# Reading a nanobody interface with an HxlR family regulator

The starting design is a 125-residue nanobody that sits against a helical surface and an adjoining loop of an HxlR family transcriptional regulator from Bacteroidota. All structures and binding effects described here are computed, and none has been measured.

Target sequence: MYERKLPVETECGLHLFMEVLNGKWKIKLIWCIHCGINRPGELRRKIPKASRRLLDTQLTQLVEHGILSKTSFDQKPLKVEYKLTRLGESLIPVIESTAKWGEANRSILEPLFSPV

Starting nanobody: QVQLQESGGGLVQAGGSLRLSCAASGGTLSRYIMGWFRQAPGKEREFVAASSWSGDRTYYADSVRGRFTISRDNAKNTVYLEMNSLKPEDTAVYYCAADPGFLDDISDPADWDFWGQGTQVTVSS

This is the structural model for those sequences.
Amino acid sequence: MYERKLPVETECGLHLFMEVLNGKWKIKLIWCIHCGINRPGELRRKIPKASRRLLDTQLTQLVEHGILSKTSFDQKPLKVEYKLTRLGESLIPVIESTAKWGEANRSILEPLFSPV
Amino acid sequence: QVQLQESGGGLVQAGGSLRLSCAASGGTLSRYIMGWFRQAPGKEREFVAASSWSGDRTYYADSVRGRFTISRDNAKNTVYLEMNSLKPEDTAVYYCAADPGFLDDISDPADWDFWGQGTQVTVSS
């Protein structure tokens, strides 16, 4: 049997995409910020199932990967906002397509995640 | 940031009908679950109706089921509340609301992030 090892430079773009969005809440965070929910406290309220530490970690990773930018305002109380970068905005059509797929298949998918 | 503007409120006799409109600007309604709430004098804001972003799923408070219909026209960036068989107890300020779709409880006003200014509906006996 022959097995060919591919060079790293031949990895497909799907691997790059998965590395950027590797985290349970990253797509929801991007979507919320796109929709105008862009402060840490607001985001934590929208995703109460995630710990504060996990959300802060995933927001930081999204900033480090160039998907989000973070702005801190020098005022009382301290104001922090996240914003999509140009690269982050380019993900929105992709995320919209996944949402449309989920809605189109809701009758099949929803029972899989409801205990019976 | 999405901005919501209600219209269509007014004075109507009991048994009458009204259609409320909520126009959105600064955002596309297809991104949001849309809802209507109302607040009567001296009472807390209460859920009336909600629509999924496609309109395929609708939800109603028991007090309005069968009388009110929520609908949306995403091409016009507008959501509607058709109110029929109006009663004096329907008198309230009606608010349009929007959410990205991550609600724990659609009936809880605290879960909704974007609100219109409200429109007054008065039902006279």
């Amino acid at each position: 049997m022959y097995e060919r090892k591919l060079p790293v430079e031949t990895e497909c773009g799907l691997h790059l995409f998965m590395e950027v969005l590797n985290g349970k809440w990253k797509i929801k965070l991007i979507w919320c910020i796109h929709c105008g929910i862009n402060r840490p406290g607001e985001l934590r309220r929208k995703i109460p199932k995630a710990s504060r530490r996990l959300l802060d970690t995933q927001l930081t990773q999204l900033v480090e990967h160039g998907i989000l930018s973070k702005t801190s305002f020098d005022q009382k109380p301290l104001k922090v906002e996240y914003k999509l970068t140009r690269l982050g905005e380019s993900l929105i059509p992709v995320i919209e397509s996944t949402a449309k797929w989920g809605e189109a298949n809701r009758s099949i998918l929803e029972p899989l995640f409801s205990p019976v | 940031q999405v901005q919501l503007q209600e219209s269509g409120g007014g004075l109507v006799q009991a048994g009458g009908s009204l259609r409320l409109s909520c126009a959105a600007s600064g955002g596309t309604l297809s991104r949001y679950i849309m809802g209507w709430f109302r607040q009567a004098p001296g009472k807390e804001r209460e859920f009336v109706a909600a629509s999924s972003w496609s309109g395929d799923r609708t939800y109603y408070a028991d007090s309005v089921r069968g009388r009110f219909t929520i609908s949306r026209d995403n091409a016009k960036n507008t959501v509607y509340l058709e109110m029929n068989s109006l009663k004096p107890e329907d008198t309230a300020v009606y608010y349009c609301a929007a959410d990205p779709g991550f609600l724990d409880d659609i009936s809880d006003p605290a879960d909704w992030d974007f609100w219109g200014q409200g429109t007054q509906v008065t039902v006279s006996s």

Residues are numbered sequentially along each chain, without an antibody numbering scheme. In the binder's CDR1 loop, Arg31 meets target Trp31 and His34, while Tyr32 holds target Cys35. In CDR2, Trp53 and Arg57 rest against target Glu103 and Arg106, respectively.

CDR3 supplies the rest. Pro100 and Phe102 settle around target Trp31, and Phe114 covers target Gly36 and Ile37. Binder Asp99 and Asp113 form salt bridges to target Lys46, which also hydrogen-bonds to the backbone of binder Asp111.

Every replacement is made in the binder. Each variant is built from and compared with the working design, the best one so far.

## 1. Ser30Lys + Asp113Leu

Problem: Should the Ser30Lys + Asp113Leu variant bind worse than the starting design?

Solution: Yes, it is predicted to be far worse, so the starting design stays. Binder Ser30 in CDR1 has no steady contact, but Asp113 in CDR3 touches target Ile37 and forms salt bridges with Arg45 and Lys46. Leucine cannot make those bridges. However, the variant has no reliable modelled position on the target, and either replacement could be responsible.

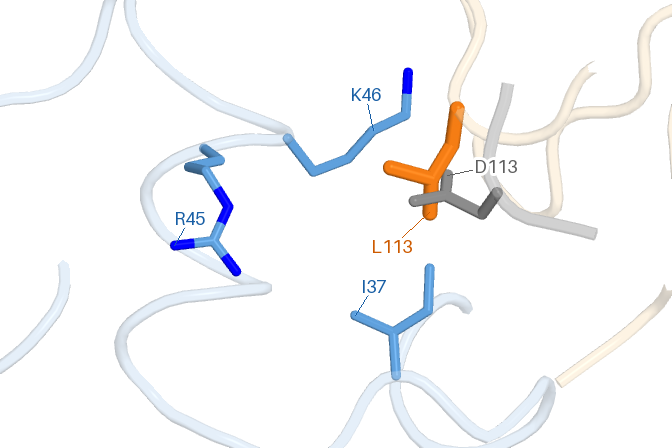
Asp113Leu near target Ile37, Arg45 and Lys46, with the old side chain gray, the new one orange and target residues blue. Here and below, any dashes link polar atoms that lie close in one sampled model; the discussion ignores those that don't recur across predictions.

## 2. Arg31Lys + Asp113Val

Problem: Is Arg31Lys + Asp113Val tolerated without loss of affinity?

Solution: Yes, predicted affinity even improves, and this becomes the working design. Binder Lys31 gives up arginine's hydrogen bond to target His34 but still lies against Trp31 and His34, and now reaches Cys35. Val113 keeps only the contact with target Ile37, a natural partner for a nonpolar side chain. The backbone of binder Gly101 gains a hydrogen bond to target Lys46.

The salt bridges from position 113 are evidently dispensable, so their loss alone is unlikely to explain the previous variant.

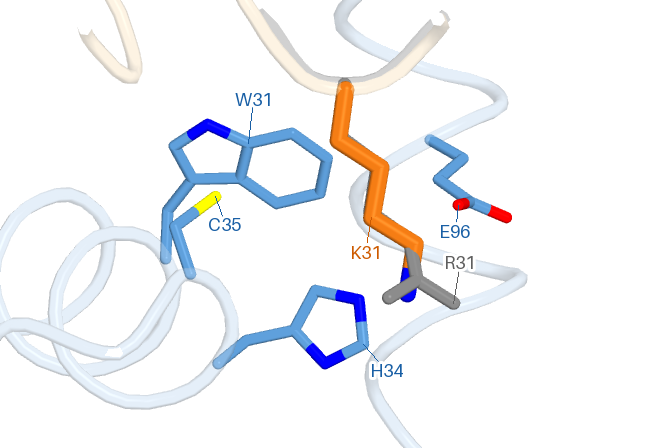
Arg31Lys beside target Trp31, His34, Cys35 and Glu96.

## 3. Asp99Tyr + Pro100Met + Phe102Asp + Leu103Arg

Problem: How does Asp99Tyr + Pro100Met + Phe102Asp + Leu103Arg affect binding strength?

Solution: Predicted strength falls sharply, and the variant is dropped. In the working design's CDR3, Asp99 pairs with target Lys46, Pro100 rests on Cys35 and Ile37, and Phe102 lies against Lys28, Trp31 and Cys32. Binder Leu103 only grazes target Lys46.

No dependable arrangement emerges for the variant. Removing a salt bridge while putting a charge where an aromatic ring packs is plausibly too disruptive.

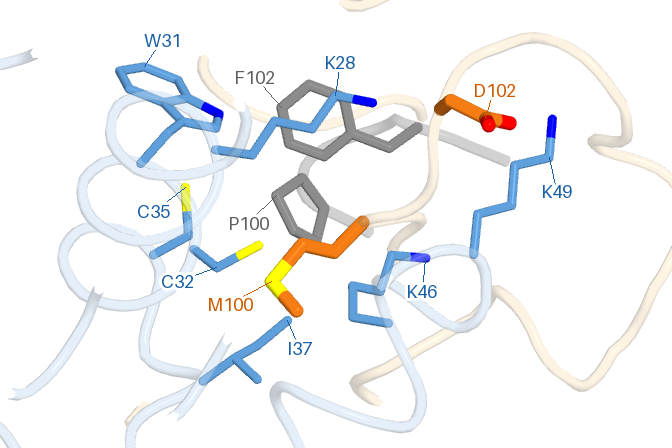
Pro100Met and Phe102Asp, laid onto the earlier design's pose, near target Lys28, Trp31, Cys32, Cys35 and Ile37.

## 4. Trp53Tyr + Arg57Phe

Problem: What happens to binding if we go with Trp53Tyr + Arg57Phe?

Solution: It is predicted to get much weaker, so neither replacement is kept. In the working design's CDR2, Trp53 only brushes target Glu103, while Arg57 lies against target Arg106 despite their like charges. Removing that repulsion might seem helpful, yet the variant cannot be placed with confidence. The old contacts do not explain so large a loss.

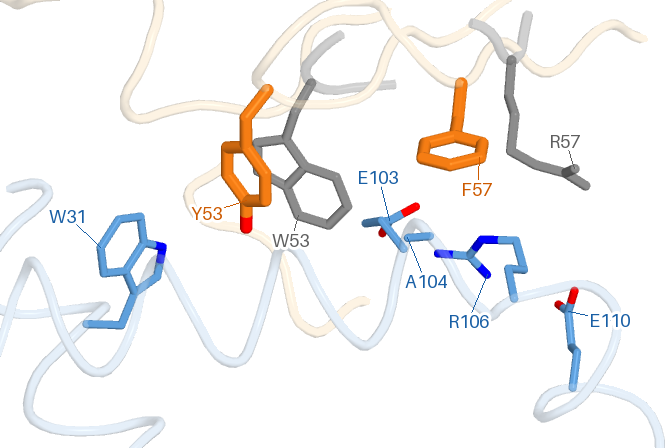
Arg57Phe and Trp53Tyr near target Trp31, Glu103 and Arg106.

## 5. Tyr32Ile + Arg57Glu

Problem: Is there any binding penalty from Tyr32Ile + Arg57Glu?

Solution: Yes, a large predicted penalty, and the working design stands. Binder Tyr32 rests on target Cys35 and hydrogen-bonds to its backbone, a bond that isoleucine's side chain cannot form. Binder Glu57 could in principle attract target Arg106, but the model finds no convincing fit to support that pairing. Either replacement may contribute.

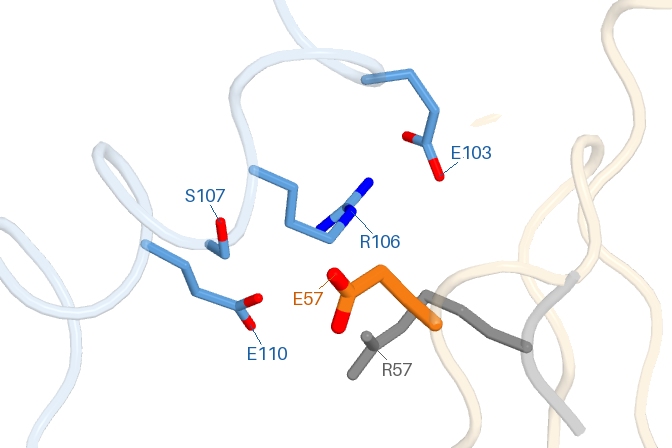
Arg57Glu near target Glu103, Arg106 and Glu110.

## 6. Asp104Tyr + Phe114Leu

Problem: Would you expect Asp104Tyr + Phe114Leu to bind worse than the working design?

Solution: Yes, far worse in the prediction, and it is set aside. In CDR3, Tyr104 packs against target Pro48, which aspartate hardly reaches. But Leu114 loses phenylalanine's hold on target Gly36 and Ile37, and the bond from binder Gly101 to target Lys46 disappears. A flat ring may cover this target loop better than a shorter, branched side chain.

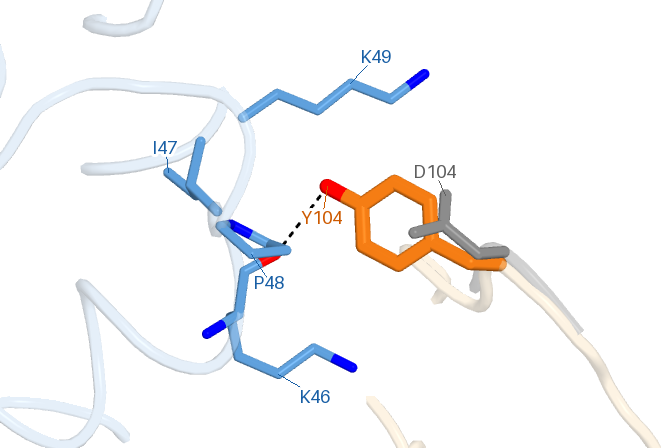
Asp104Tyr beside target Lys46, Ile47, Pro48 and Lys49.

## 7. Lys31Leu + Phe114Tyr

Problem: Can the binder take Lys31Leu + Phe114Tyr without losing affinity?

Solution: No, much of the predicted affinity is lost, and the variant is dropped. Binder Lys31 lies along target Trp31, His34 and Cys35, and Phe114 covers target Gly36 and Ile37. Leucine removes a charge and some reach, while tyrosine adds a hydroxyl. With no trustworthy model of the bound variant, their effects cannot be separated.

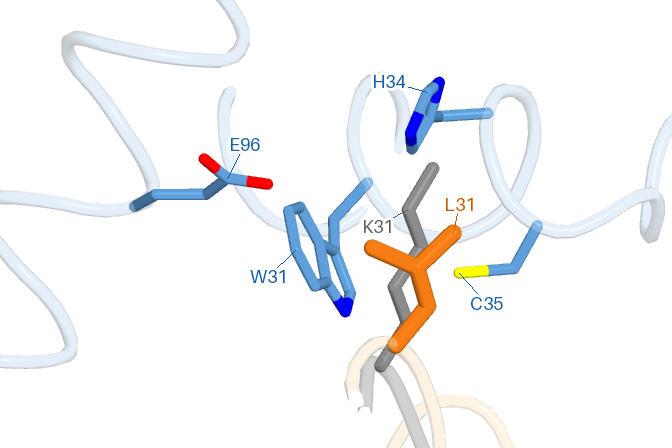
Lys31Leu near target Trp31, His34 and Cys35.

## 8. Ser54Ile + Pro100Ser + Asp104Ala + Ser107Glu

Problem: What is the impact of Ser54Ile + Pro100Ser + Asp104Ala + Ser107Glu on binding strength?

Solution: Predicted strength increases, and all four replacements enter the working design. In CDR2, Ser54 has no steady partner, whereas Ile54 packs against target Ala99, Lys100 and Glu103. Even charged residues offer hydrocarbon stems for such packing. Neighbouring binder Trp53 now settles on target Trp31 and Ala99.

In CDR3, Ser100 keeps proline's backbone hydrogen bond to target Trp31 and its contact with Cys35, trading Ile37 for Cys32. Binder Ala104 and Glu107 make no lasting contact, and Gly101 loses its bond to target Lys46. The new CDR2 packing is a plausible source of the gain, though this variant does not isolate it.

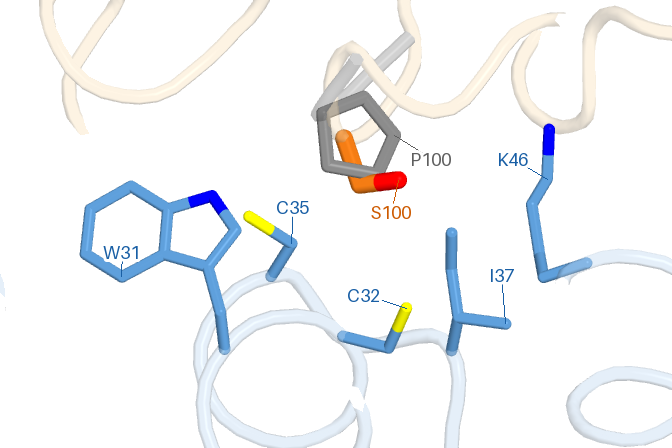
Pro100Ser among target Trp31, Cys32, Cys35 and Ile37.

## 9. Phe102Met + Phe114Tyr

Problem: What becomes of binding with Phe102Met + Phe114Tyr?

Solution: It is predicted to weaken, so both phenylalanines stay. Binder Met102 still touches target Lys28 and Trp31 but loses the contact with Cys32 and a backbone hydrogen bond to Lys46. Binder Tyr114 hydrogen-bonds to the backbone of target Cys35 and Gly36, in place of phenylalanine's packing on those residues and Ile37. The new polar bonds apparently do not repay what is lost.

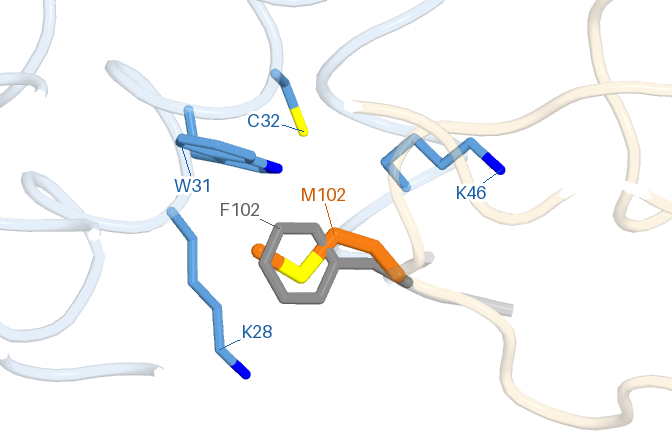
Phe102Met beside target Lys28, Trp31, Cys32 and Lys46.

## 10. Ile54Leu + Phe114Tyr

Problem: Does Ile54Leu + Phe114Tyr carry a binding penalty?

Solution: Yes, a penalty is predicted, and the working design is unchanged. Binder Leu54 keeps target Lys100 and Glu103 but loses Ala99. Binder Trp53 slips off target Trp31, and binder Asp56 comes near the like charge of target Glu103. Isoleucine branches closer to the backbone than leucine, which may suit this spot better. Tyr114 again exchanges packing for hydrogen bonds, so it could also account for the loss.

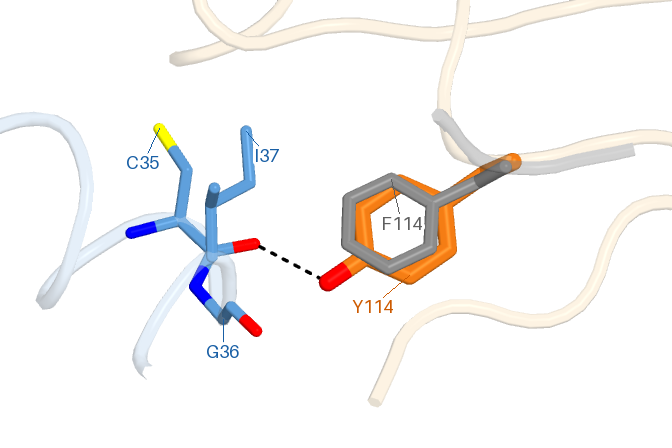
Phe114Tyr beside target Cys35, Gly36 and Ile37.

## 11. Ile54Glu + Phe102Tyr + Leu103Gln + Phe114Ile

Problem: Should Ile54Glu + Phe102Tyr + Leu103Gln + Phe114Ile bind worse than the working design?

Solution: Yes, it is predicted to be far worse and is discarded. Binder Leu103 scarcely meets target Lys46, but the other replacements alter packing on the target's Ala99 helix, Trp31 patch and Gly36 loop. Binder Glu54 would also bring negative charge toward target Glu103. These are only possible causes, since the variant's placement is uncertain.

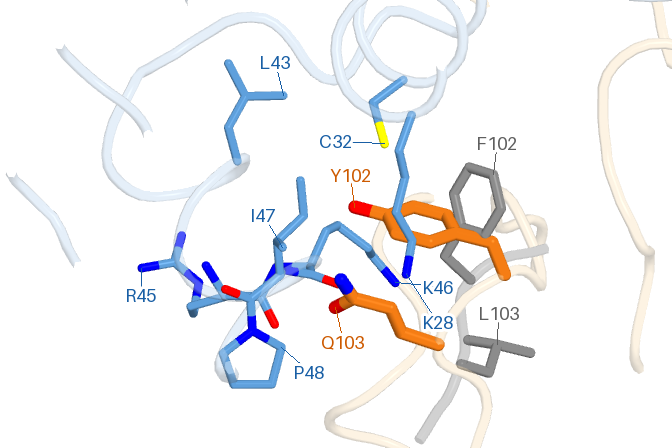
Phe102Tyr and Leu103Gln, laid onto the earlier design's pose, near target Lys28, Cys32, Lys46 and Pro48.

## 12. Asp56Gly + Val113Lys

Problem: Is affinity preserved with Asp56Gly + Val113Lys?

Solution: Yes, it is even predicted to improve, and this becomes the working design. Binder Val113 touches only target Ile37. Lys113 keeps that contact, hydrogen-bonds to the backbone of target Gly36 and forms a salt bridge with Glu42. Its long stem and charged tip appear to suit this mixed surface, although binder Phe114 loses contact with Ile37.

Neither aspartate nor glycine at binder position 56 steadily touches the target. Glycine may still contribute by removing a charge or easing the CDR2 turn.

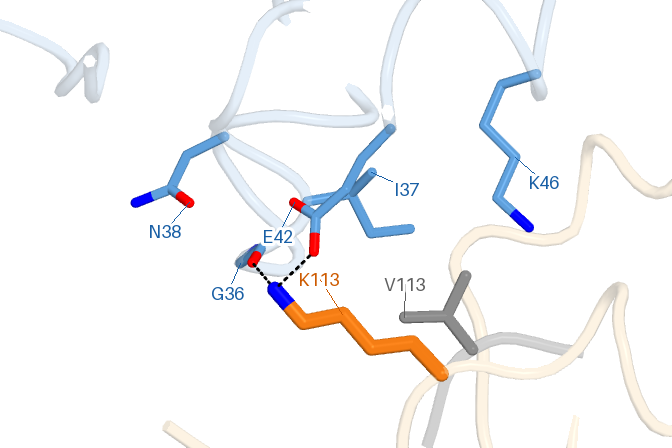
Val113Lys beside target Gly36, Ile37 and Glu42.

## 13. Ile54Phe + Arg57Val + Asp111Glu + Phe114Ile

Problem: What does Ile54Phe + Arg57Val + Asp111Glu + Phe114Ile do to binding strength?

Solution: Predicted strength drops steeply, no credible complex emerges, and nothing is carried forward. Phenylalanine may be too bulky where binder Ile54 meets the target's Ala99 helix. Val57 and Ile114 shorten side chains that rest on target Arg106 and Gly36, respectively. Binder Asp111 bonds to target Lys46 through its backbone, so the effect of glutamate there is hard to judge.

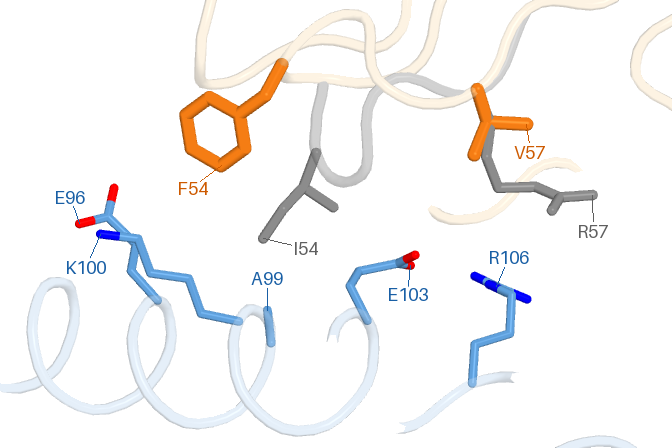
Ile54Phe and Arg57Val, laid onto the earlier design's pose, near target Ala99, Lys100, Glu103 and Arg106.

## 14. Trp53Arg + Ile54Asn + Ser100Asp + Lys113Ala

Problem: How does binding respond to Trp53Arg + Ile54Asn + Ser100Asp + Lys113Ala?

Solution: It is predicted to be much weaker, and the working design stays. Polar side chains replace the CDR2 pair that packs around target Ala99. Binder Asp100 puts a charge where serine touches target Cys32 and Cys35, and Ala113 cannot form the salt bridge to target Glu42. Any of these could matter, and the bound model is too doubtful to say which.

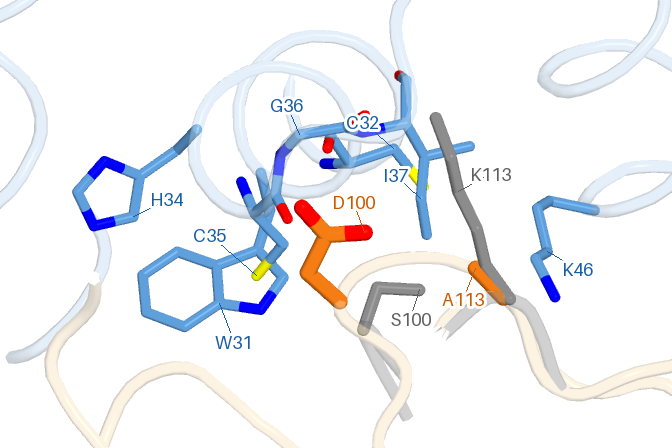
Ser100Asp and Lys113Ala, laid onto the earlier design's pose, near target Trp31, Cys32, Cys35, Gly36 and Ile37.

## 15. Lys31Tyr + Tyr32Met + Arg57Glu + Asp111Trp

Problem: Any binding penalty from Lys31Tyr + Tyr32Met + Arg57Glu + Asp111Trp?

Solution: Yes, a heavy one is predicted, and the variant is dropped. Binder Tyr31 newly reaches target Ile92 and Glu96, and Trp111 adds packing on target Arg45 and Lys46. However, Tyr31 loses lysine's contact with target Cys35 and its hydrogen bond to the His34 backbone. Met32 loses the bond to the Cys35 backbone, and Glu57 leaves target Arg106 instead of pairing with it. The added surface seemingly cannot make up for these losses.

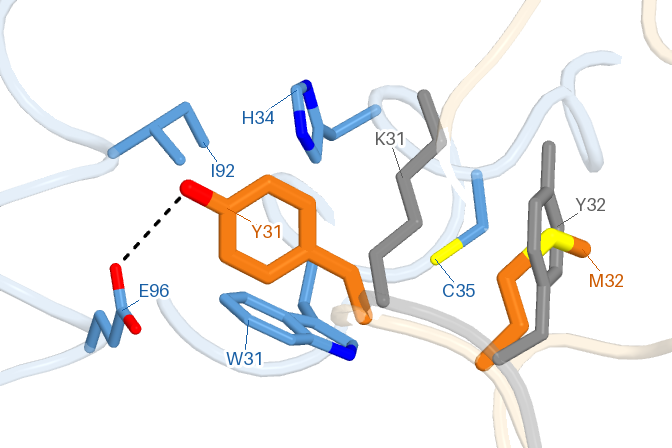
Lys31Tyr and Tyr32Met near target Trp31, His34, Cys35, Ile92 and Glu96.

## What this target wants

Variant 12 is the best design overall, with a confidently modelled interface and far better predicted binding than the start. It carries Arg31Lys + Ser54Ile + Asp56Gly + Pro100Ser + Asp104Ala + Ser107Glu + Asp113Lys.

Final nanobody: QVQLQESGGGLVQAGGSLRLSCAASGGTLSKYIMGWFRQAPGKEREFVAASSWIGGRTYYADSVRGRFTISRDNAKNTVYLEMNSLKPEDTAVYYCAADSGFLADIEDPADWKFWGQGTQVTVSS

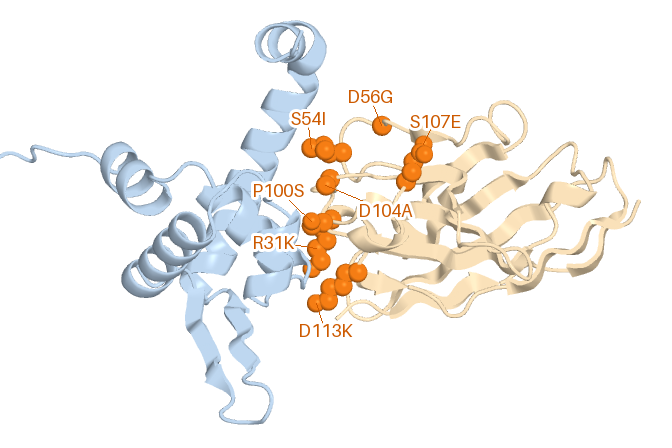
The whole final complex, with the target pale blue, the binder pale orange and side chains that differ from the start as orange spheres.

No replacement is tested alone, so these preferences are inferences. Around target Trp31 to Cys35, the predictions favor binder Lys31 and Tyr32, which combine packing with hydrogen bonds to the target backbone, along with a small residue such as Ser100 and the ring of Phe102. Near target Ala99, they favor nonpolar packing from binder Trp53 and Ile54.

At the target's Gly36 loop, they favor binder Phe114 and the long, positive Lys113, which reaches target Glu42. Target Lys46 is served by the charge of binder Asp99 and the backbone of Asp111.

The predictions argue against putting charges at the packing positions 53, 54, 100 and 102 of the binder, and against swapping packing for hydrogen bonds at 114. They also favor keeping binder Arg57 despite the nearby target Arg106, since every variant that replaces it fares far worse.